Antibody Fv variants against a bacterial glutamyl-tRNA amidotransferase

The target was a protein annotated as a glutamyl-tRNA amidotransferase from candidate-phylum bacteria, possibly a single domain of it. The site was a largely helical patch near the C terminus, with several methionines, two arginines and an adjoining serine-rich loop.

Target sequence: MSLTQDIRKNMFEASKVGDTKCADILKMVLADIKNEEIVLGESLTDEQVLKVLRKQKKRVEDSIEGFTKMNREDLISKEKEQLKVLETYLPALMSEEDITKVIKKVIDESGASSMRDMGLVMGKSMKELGDMADGNTVRNIVQGLLS

Starting Fv: VH: EVQLVESGGGLVQPGGSLRLSCAASGFTVSKNIMNWVRQAPGKGLEWVGEIENTKKPVTTHYAESVKGRFTISRDDSKNSLYLQMNSLKTEDTAVYYCARVQPQWDEDGGFYFDMDPWGQGTTVTVSS VL: DIVMTQTPLSLSVTPGQPASISCKSSQSLVQYKGAIDLNWVLQKPGQSPQRLIYEASKRYSGVPDRFSGSGSGTDFTLKISRVEAEDVGVYYCMQDLRLPTFGQGTKLEIK

The predicted pose of the binder on its target:
């Protein structure tokens, strides 16, 4: 069963039991998937669906950050619940602290010391971290440690 | 506007010494990899060496043809890069360029080194 | 050191005609996520070198789309679909997988 089919099934089940918070975010995800399928001209692969989910997660995280800066705890609750739903479909991400520990180990083991080693360190780090780390996060940490 | 301006070239005898300068504007030298590249008359480009943006320790690399004779340094207070050339040989005759190198990320998550800008060059002639 | 070999070393082209330059490296230039550490640099007459292509095939901003790069591993090609007078100069391939090294250059002239 494809990830799109899983999301659709879970949206219908959430609607059936009256879990509107779950159903609403999944409807938004399915709408974004449909829009991407129209642009592409074919069904999305699971990897492409994960990209849509990460984009939605980013939007929700930005909203939480904005409401936090405005000290609007009353508006954050819905966003946090939507974030939890999105996270059930995404691979568990390591904390930046744990990602940094892996990257430091790669640097030590490879003997890397400078920006010229960035490609080597990125390659070995992404191989070890896989889907547990966002590539932009790894990039920023590697660049910070080697500069 | 980002610019590099080399100076200090001239005529020197074999065995002599010369110091080239590269003044930067529009960016901070110490936060970038900086390169020296030379071009002998009628010949192609040859990488000479680089100074990295590290501070502890400051890291330099050199082409085998100049190792032990040339030293790259920078002066953070003047935002300038230097090339000290000792024990000069006739084959060191060239136009010397400085260039900035920056790591950049592409939209697919890969990365590349962007060598830009280049200075206008300064001419070193080593002749008896 | 990674040796870069260009062919031809000189090229004379009628305006509007295509041009093709080959570059071969002594080692694979493929790195992280399949990115390719091969660059093309142009030096116009009387000018400093300027960037053209990064990652073997990607144009820097401001580079006309008549320039295209291709290749992977050790074999690379720069093509100009329709040579113009402003394209005169010397073209260098350059690797930066390790410390930079340049090809010998290919001089492009208009006949």
């Amino acid at each position: 069963m494809s990830l799109t089919q899983d999301i659709r099934k879970n949206m219908f089940e959430a609607s059936k039991v009256g879990d509107t918070k779950c159903a609403d975010i999944l409807k938004m995800v399915l709408a974004d998937i449909k829009n991407e399928e129209i642009v592409l001209g074919e069904s999305l692969t699971d990897e492409q669906v994960l990209k849509v989910l990460r984009k939605q997660k980013k939007r929700v995280e930005d909203s939480i950050e904005g409401f936090t800066k405005m000290n609007r705890e009353d508006l954050i609750s819905k966003e946090k619940e939507q974030l939890k739903v999105l996270e059930t479909y995404l691979p568990a991400l390591m904390s930046e602290e744990d990602i940094t520990k892996v990257i430091k180990k790669v640097i030590d083991e490879s003997g890397a010391s400078s920006m010229r080693d960035m490609g080597l360190v990125m390659g070995k780090s992404m191989k070890e971290l896989g889907d547990m780390a966002d590539g932009n996060t790894v990039r920023n940490i590697v660049q910070g440690l080697l500069s | 506007e980002v610019q590099l301006v080399e100076s200090g070239g001239g005529l020197v005898q074999p065995g002599g010494s010369l110091r080239l300068s590269c003044a930067a504007s529009g960016f901070t030298v110490s936060k970038n990899i900086m390169n020296w590249v030379r071009q002998a008359p009628g010949k192609g480009l040859e990488w000479v060496g680089e100074i990295e943006n590290t501070k502890k320790p400051v890291t330099t690399h050199y082409a085998e043809s100049v190792k032990g004779r040339f030293t790259i340094s920078r002066d953070d207070s003047k935002n300038s890069l230097y090339l000290q050339m000792n024990s000069l040989k006739t084959e060191d005759t060239a136009v010397y360029y400085c260039a900035r190198v920056q790591p950049q990320w592409d939209e697919d998550g890969g990365f590349y080194f962007d060598m830009d800008p280049w200075g206008q060059g300064t001419t070193v002639t080593v002749s008896s | 050191d990674i040796v870069m070999t260009q062919t031809p070393l000189s090229l004379s082209v009628t305006p509007g005609q295509p041009a093709s330059i080959s570059c071969k490296s002594s080692q694979s230039l493929v790195q992280y996520k399949g990115a390719i550490d091969l660059n093309w640099v142009l030096q116009k007459p009387g000018q400093s070198p300027q960037r053209l292509i990064y990652e073997a095939s990607k144009r820097y901003s401001g580079v006309p789309d008549r320039f295209s790069g291709s290749g992977s591993g050790t074999d690379f090609t720069l093509k100009i679909s329709r040579v113009e007078a402003e394209d005169v100069g010397v073209y260098y391939c350059m690797q930066d997988l390790r410390l930079p090294t340049f090809g010998q250059g290919t001089k492009l002239e208009i006949k």

Residues are numbered sequentially along each chain, and antibody residues are marked VH or VL. Every structure and binding outcome here was predicted by computation, and none was measured. Each mutation was made in the reference, the best design up to that point.

Trial 1. F to E at VH position 113, in CDR-H3, gave a predicted loss. The phenylalanine had rested against target M115 and R116, and the variant could not be placed reliably. Glutamate might pair with arginine, but probably could not replace a ring covering methionine.

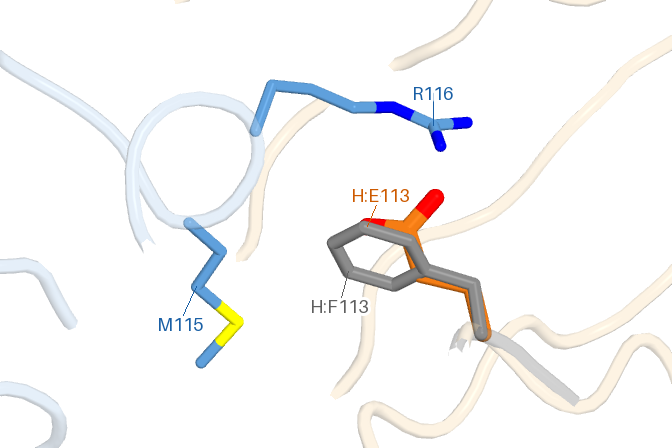
VH F113 (gray) to E (orange) beside target M115 and R116 (blue), with the variant overlaid on the reference pose. Throughout, dashed lines are the polar contacts of just the one model drawn; some don't hold up in repeat predictions, and the text doesn't count them.

Trial 2. P to Y at VL position 100, in CDR-L3, was predicted to be deleterious. The proline had touched target R116, and no dependable pose emerged without it. Tyrosine may have crowded the arginine or loosened a loop that proline had constrained.

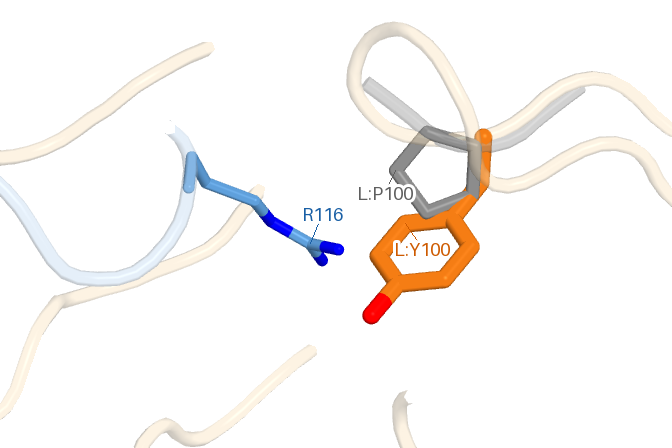
VL P100 to Y beside target R116, with the variant overlaid on the reference pose.

Trial 3. R to K at VL position 98, in CDR-L3, was predicted to be beneficial and was carried forward. Both residues only grazed target R116, while VH E52 gained packing against target M115. The positive charge was conserved, and the local contacts did not explain the gain.

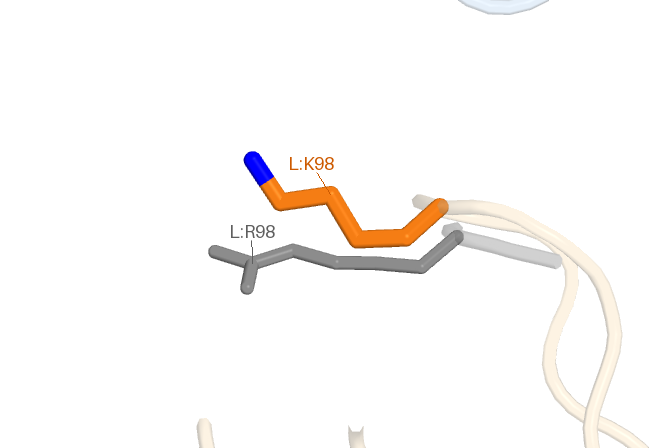
VL R98 to K, with no target residue near enough to draw.

Trial 4. K to L at VH position 55, in CDR-H2, was predicted to be damaging. The lysine had no consistent target contact in this reference, and the variant's placement was uncertain, so the contacts offered no explanation. An exposed loop position may have suited a charged side chain better than a hydrophobic one.

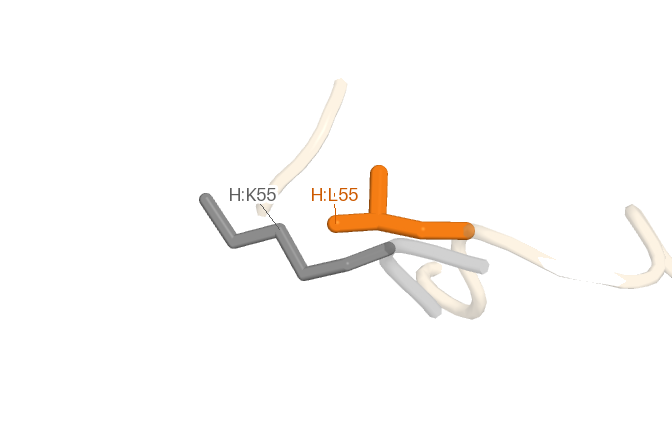
VH K55 to L, with no target residue in drawing range.

Trial 5. W to F at VH position 105, in CDR-H3, brought a predicted loss. Tryptophan had lain against target M118, M122 and R139 and hydrogen-bonded to target Q143. The variant had no trustworthy pose, plausibly because phenylalanine covers less surface and lacks the indole hydrogen-bond donor.

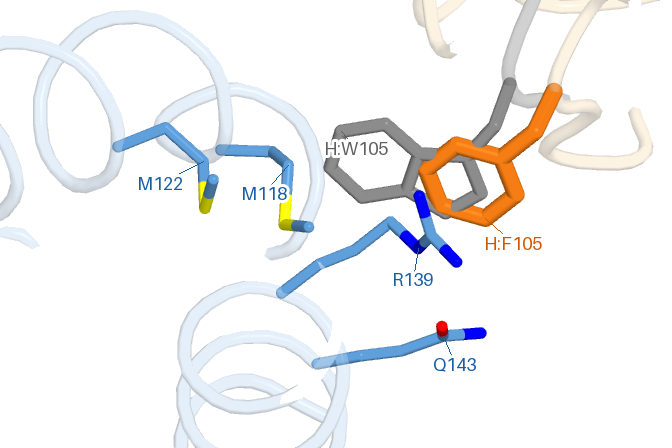
VH W105 to F among target M118, M122, R139 and Q143.

Trial 6. E to R at VH position 52, in CDR-H2, produced a large predicted loss. Glutamate had packed against target S114 and M115, hydrogen-bonding to the serine and to the methionine's backbone. The variant was not placed with confidence. Arginine cannot accept such bonds, and its charge may also have been repelled by target R116.

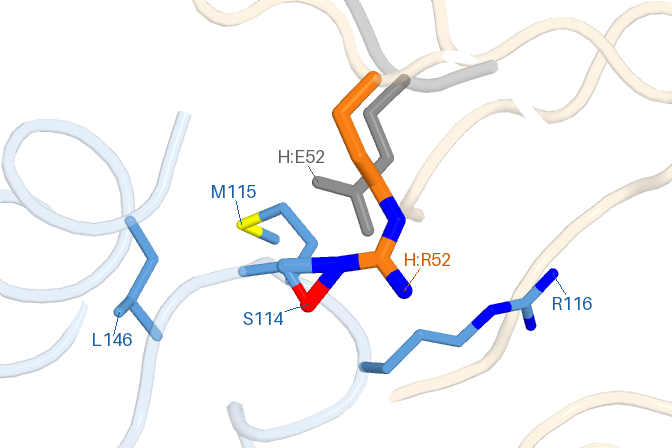
VH E52 to R near target S114, M115, R116 and L146.

Trial 7. E to D at VH position 52 was predicted to be strongly deleterious. The charge was preserved, yet no reliable pose remained. Being one methylene shorter, aspartate may have failed to reach target S114 and the M115 backbone.

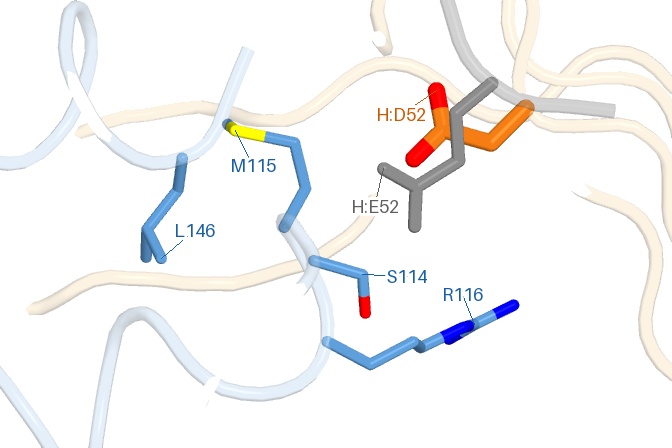
VH E52 to D near target S114, M115, R116 and L146.

Trial 8. E to L at VH position 52 was predicted to be severely damaging. Leucine offered similar bulk but no polar group for target S114 or the M115 backbone, and the pose was again unresolved. Together, the three replacements suggested a need for both glutamate's reach and its acceptor oxygens.

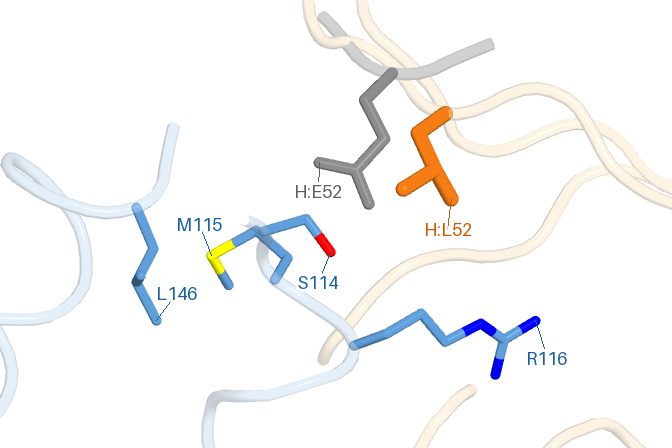
VH E52 to L near target S114, M115, R116 and L146.

Trial 9. F to Y at VH position 113 led to a predicted loss. The ring that had met target M115 and R116 was retained, but the complex became uncertain. Since both tyrosine and glutamate fared worse, this position seemed to disfavor added polarity, although the hydroxyl may also have lacked room.

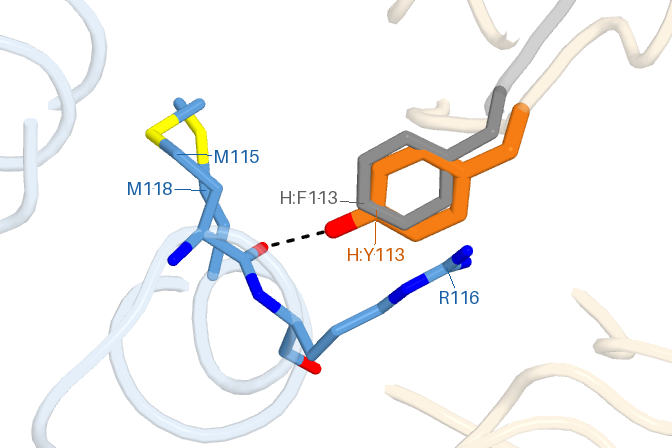
VH F113 to Y beside target M115, R116 and M118.

Trial 10. E to V at VH position 50, in CDR-H2, caused a large predicted loss. Glutamate had pressed against target R116 and formed a salt bridge with it, whereas the variant found no convincing placement. Short, nonpolar valine probably left the arginine without its countercharge.

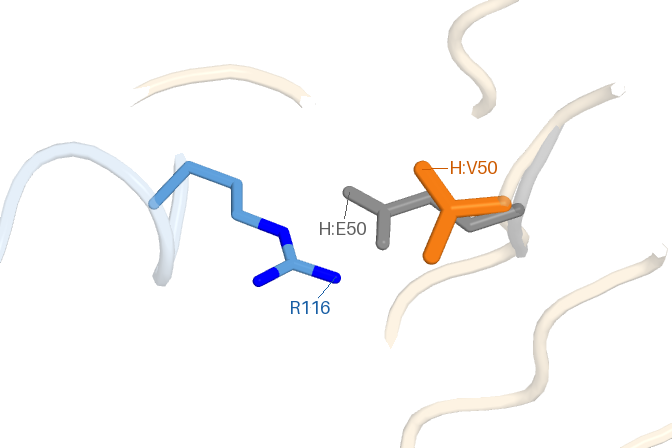
VH E50 to V beside target R116, with the variant overlaid on the reference pose.

Trial 11. Q to S at VL position 31, in CDR-L1, was predicted to be deleterious. Glutamine had only brushed target G119, and the variant lacked a dependable pose, so the contacts explained little. One possibility was that glutamine helped position neighboring VL Y32 against the target helix.

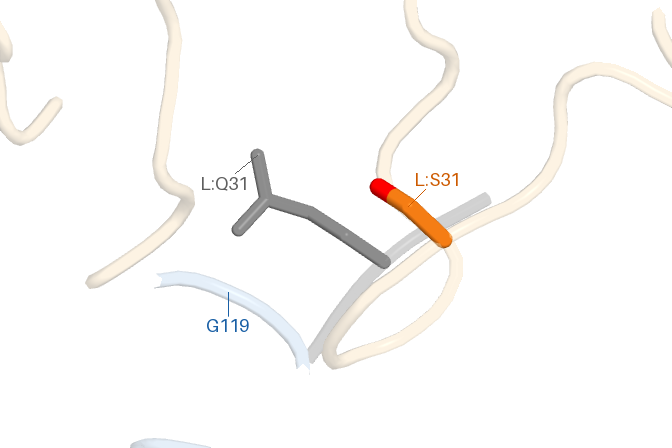
VL Q31 to S near target G119.

Trial 12. F to L at VH position 111, in CDR-H3, gave a predicted gain and entered the reference. Leucine kept the contact with target M118, while VH P103 shifted its packing from target M115 to M118. A smaller aliphatic side chain may have fitted more easily against the flexible methionine.

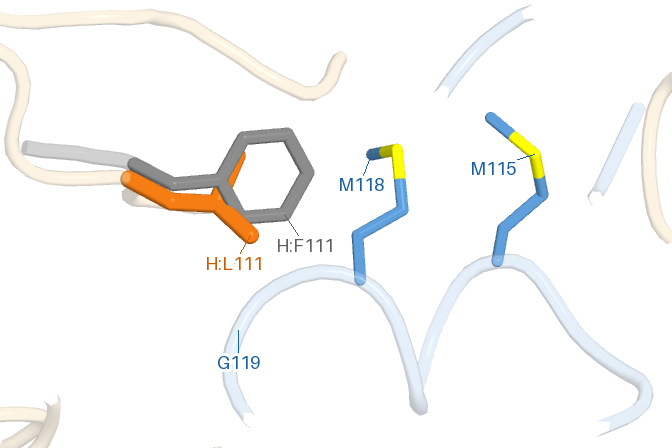
VH F111 to L beside target M115, M118 and G119.

Trial 13. D to L at VL position 96, in CDR-L3, was predicted to be advantageous and was kept. Aspartate had scarcely reached target R116, whereas leucine hydrogen-bonded to it through its own backbone. VH I33 gained packing against that arginine, and VH E50 lost it. VH N53 took over from VH E52 in touching target M115 and bonding to its backbone. Because the new VL bond used the main chain, leucine probably acted indirectly, by resettling the loop.

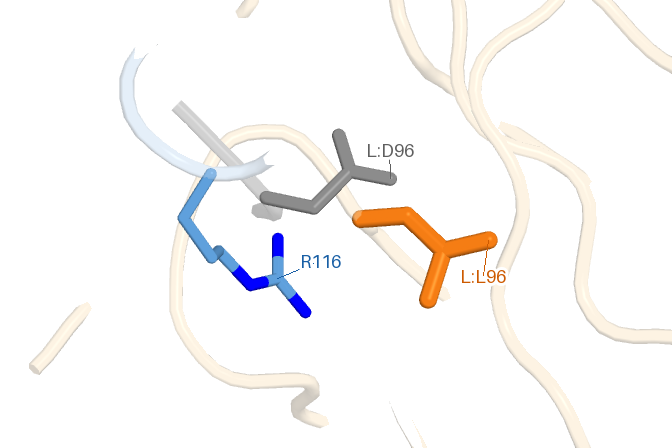
VL D96 to L beside target R116.

Trial 14. L to K at VL position 97, in CDR-L3, was predicted to be neutral, and the reference stood. Either residue made only glancing contact with target R116. The side chain presumably lay far enough away for the added charge to matter little.

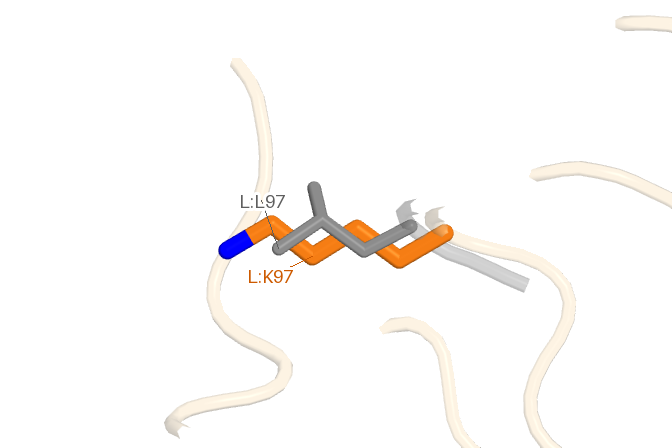
VL L97 to K, with no target residue near enough to draw.

Trial 15. P to G at VH position 57, in CDR-H2, was predicted to be beneficial and set a new reference. Neither residue consistently touched the target, but nearby contacts shifted. VH E52 regained its packing and hydrogen bond with target M115, and VH K55 reached target I107. VH N53 lost its packing against target M115 and its bonds to the target backbone at M115 and L146. Glycine's flexibility may have allowed this rearrangement.

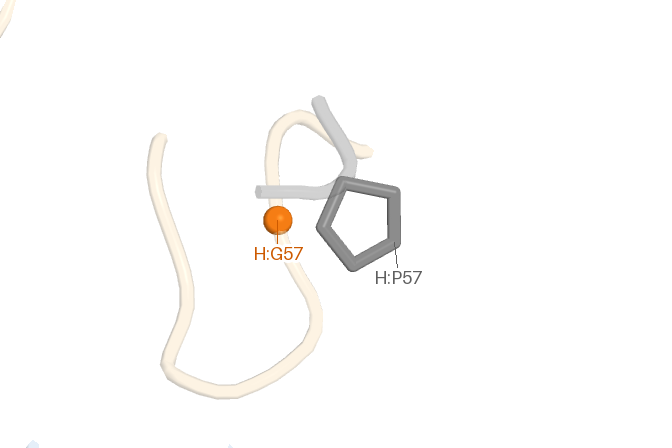
VH P57 to G, with the earlier binder overlaid on the new pose and no target residue in drawing range.

Trial 16. I to T at VH position 33, in CDR-H1, was predicted to be tolerated but was not adopted. Isoleucine had touched target M115 and R116, while threonine made no lasting contact. VH E52 also lost its bond to target S114 and its packing against M115, and VH F113 lost contact with target R116. These losses left the essentially unchanged outcome unexplained.

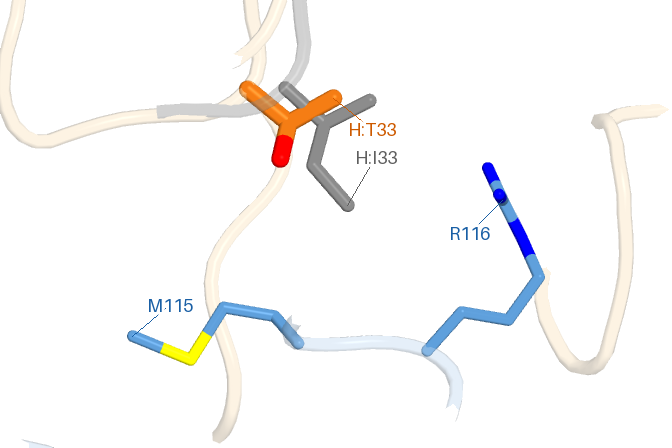
VH I33 to T near target M115 and R116.

Trial 17. K to Y at VH position 56, in CDR-H2, gave no clear predicted change, so lysine stayed. Both side chains lay against target S113, suggesting that this contact needed neither a charge nor a ring in particular.

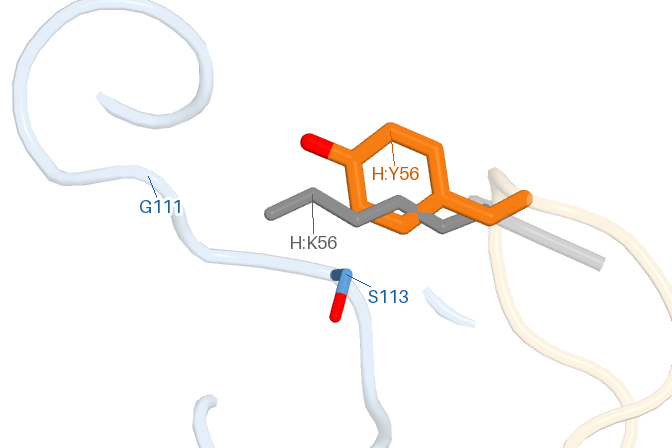
VH K56 to Y near target G111 and S113.

The best design overall was that of trial 15, a large predicted gain over the start, with a moderately confident modelled interface. It carried P to G at VH position 57, F to L at VH position 111, D to L at VL position 96 and R to K at VL position 98.

Final Fv: VH: EVQLVESGGGLVQPGGSLRLSCAASGFTVSKNIMNWVRQAPGKGLEWVGEIENTKKGVTTHYAESVKGRFTISRDDSKNSLYLQMNSLKTEDTAVYYCARVQPQWDEDGGLYFDMDPWGQGTTVTVSS VL: DIVMTQTPLSLSVTPGQPASISCKSSQSLVQYKGAIDLNWVLQKPGQSPQRLIYEASKRYSGVPDRFSGSGSGTDFTLKISRVEAEDVGVYYCMQLLKLPTFGQGTKLEIK

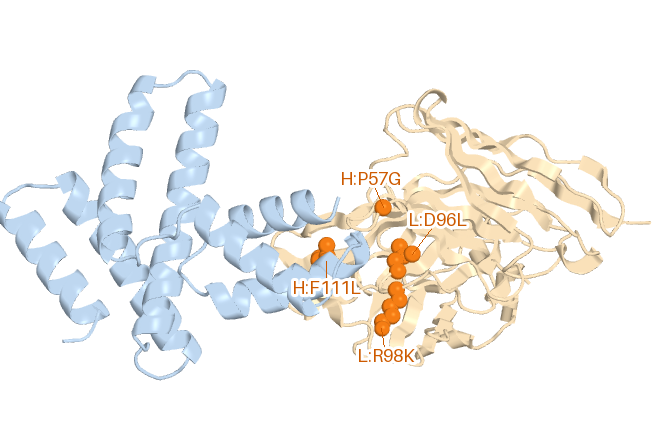
The final complex, with the target pale blue, the binder pale orange and side chains differing from the start as orange spheres.

For this target, the predictions most strongly favored two glutamates: VH E50 to pair with target R116, and VH E52 to hydrogen-bond with target S114 and the M115 backbone. Over the target's methionines they favored hydrophobic cover, with VH F113 on M115, VH L111 on M118, and VH W105 spanning M118 and M122 while bonding to Q143. VH P103 and VL Y32 added to that cover but were never varied.

Around this core, the predictions favored flexible VH G57, along with VL L96 and VL K98, whose backbones bonded to target R116 in the final model. VH positions 33 and 56 and VL position 97 each tolerated the one alternative tried. The predictions argued against replacing either glutamate, even with aspartate at VH position 52, and against shrinking VH W105 or adding polarity at VH position 113. They also disfavored tyrosine for VL P100, serine for VL Q31 and leucine for VH K55.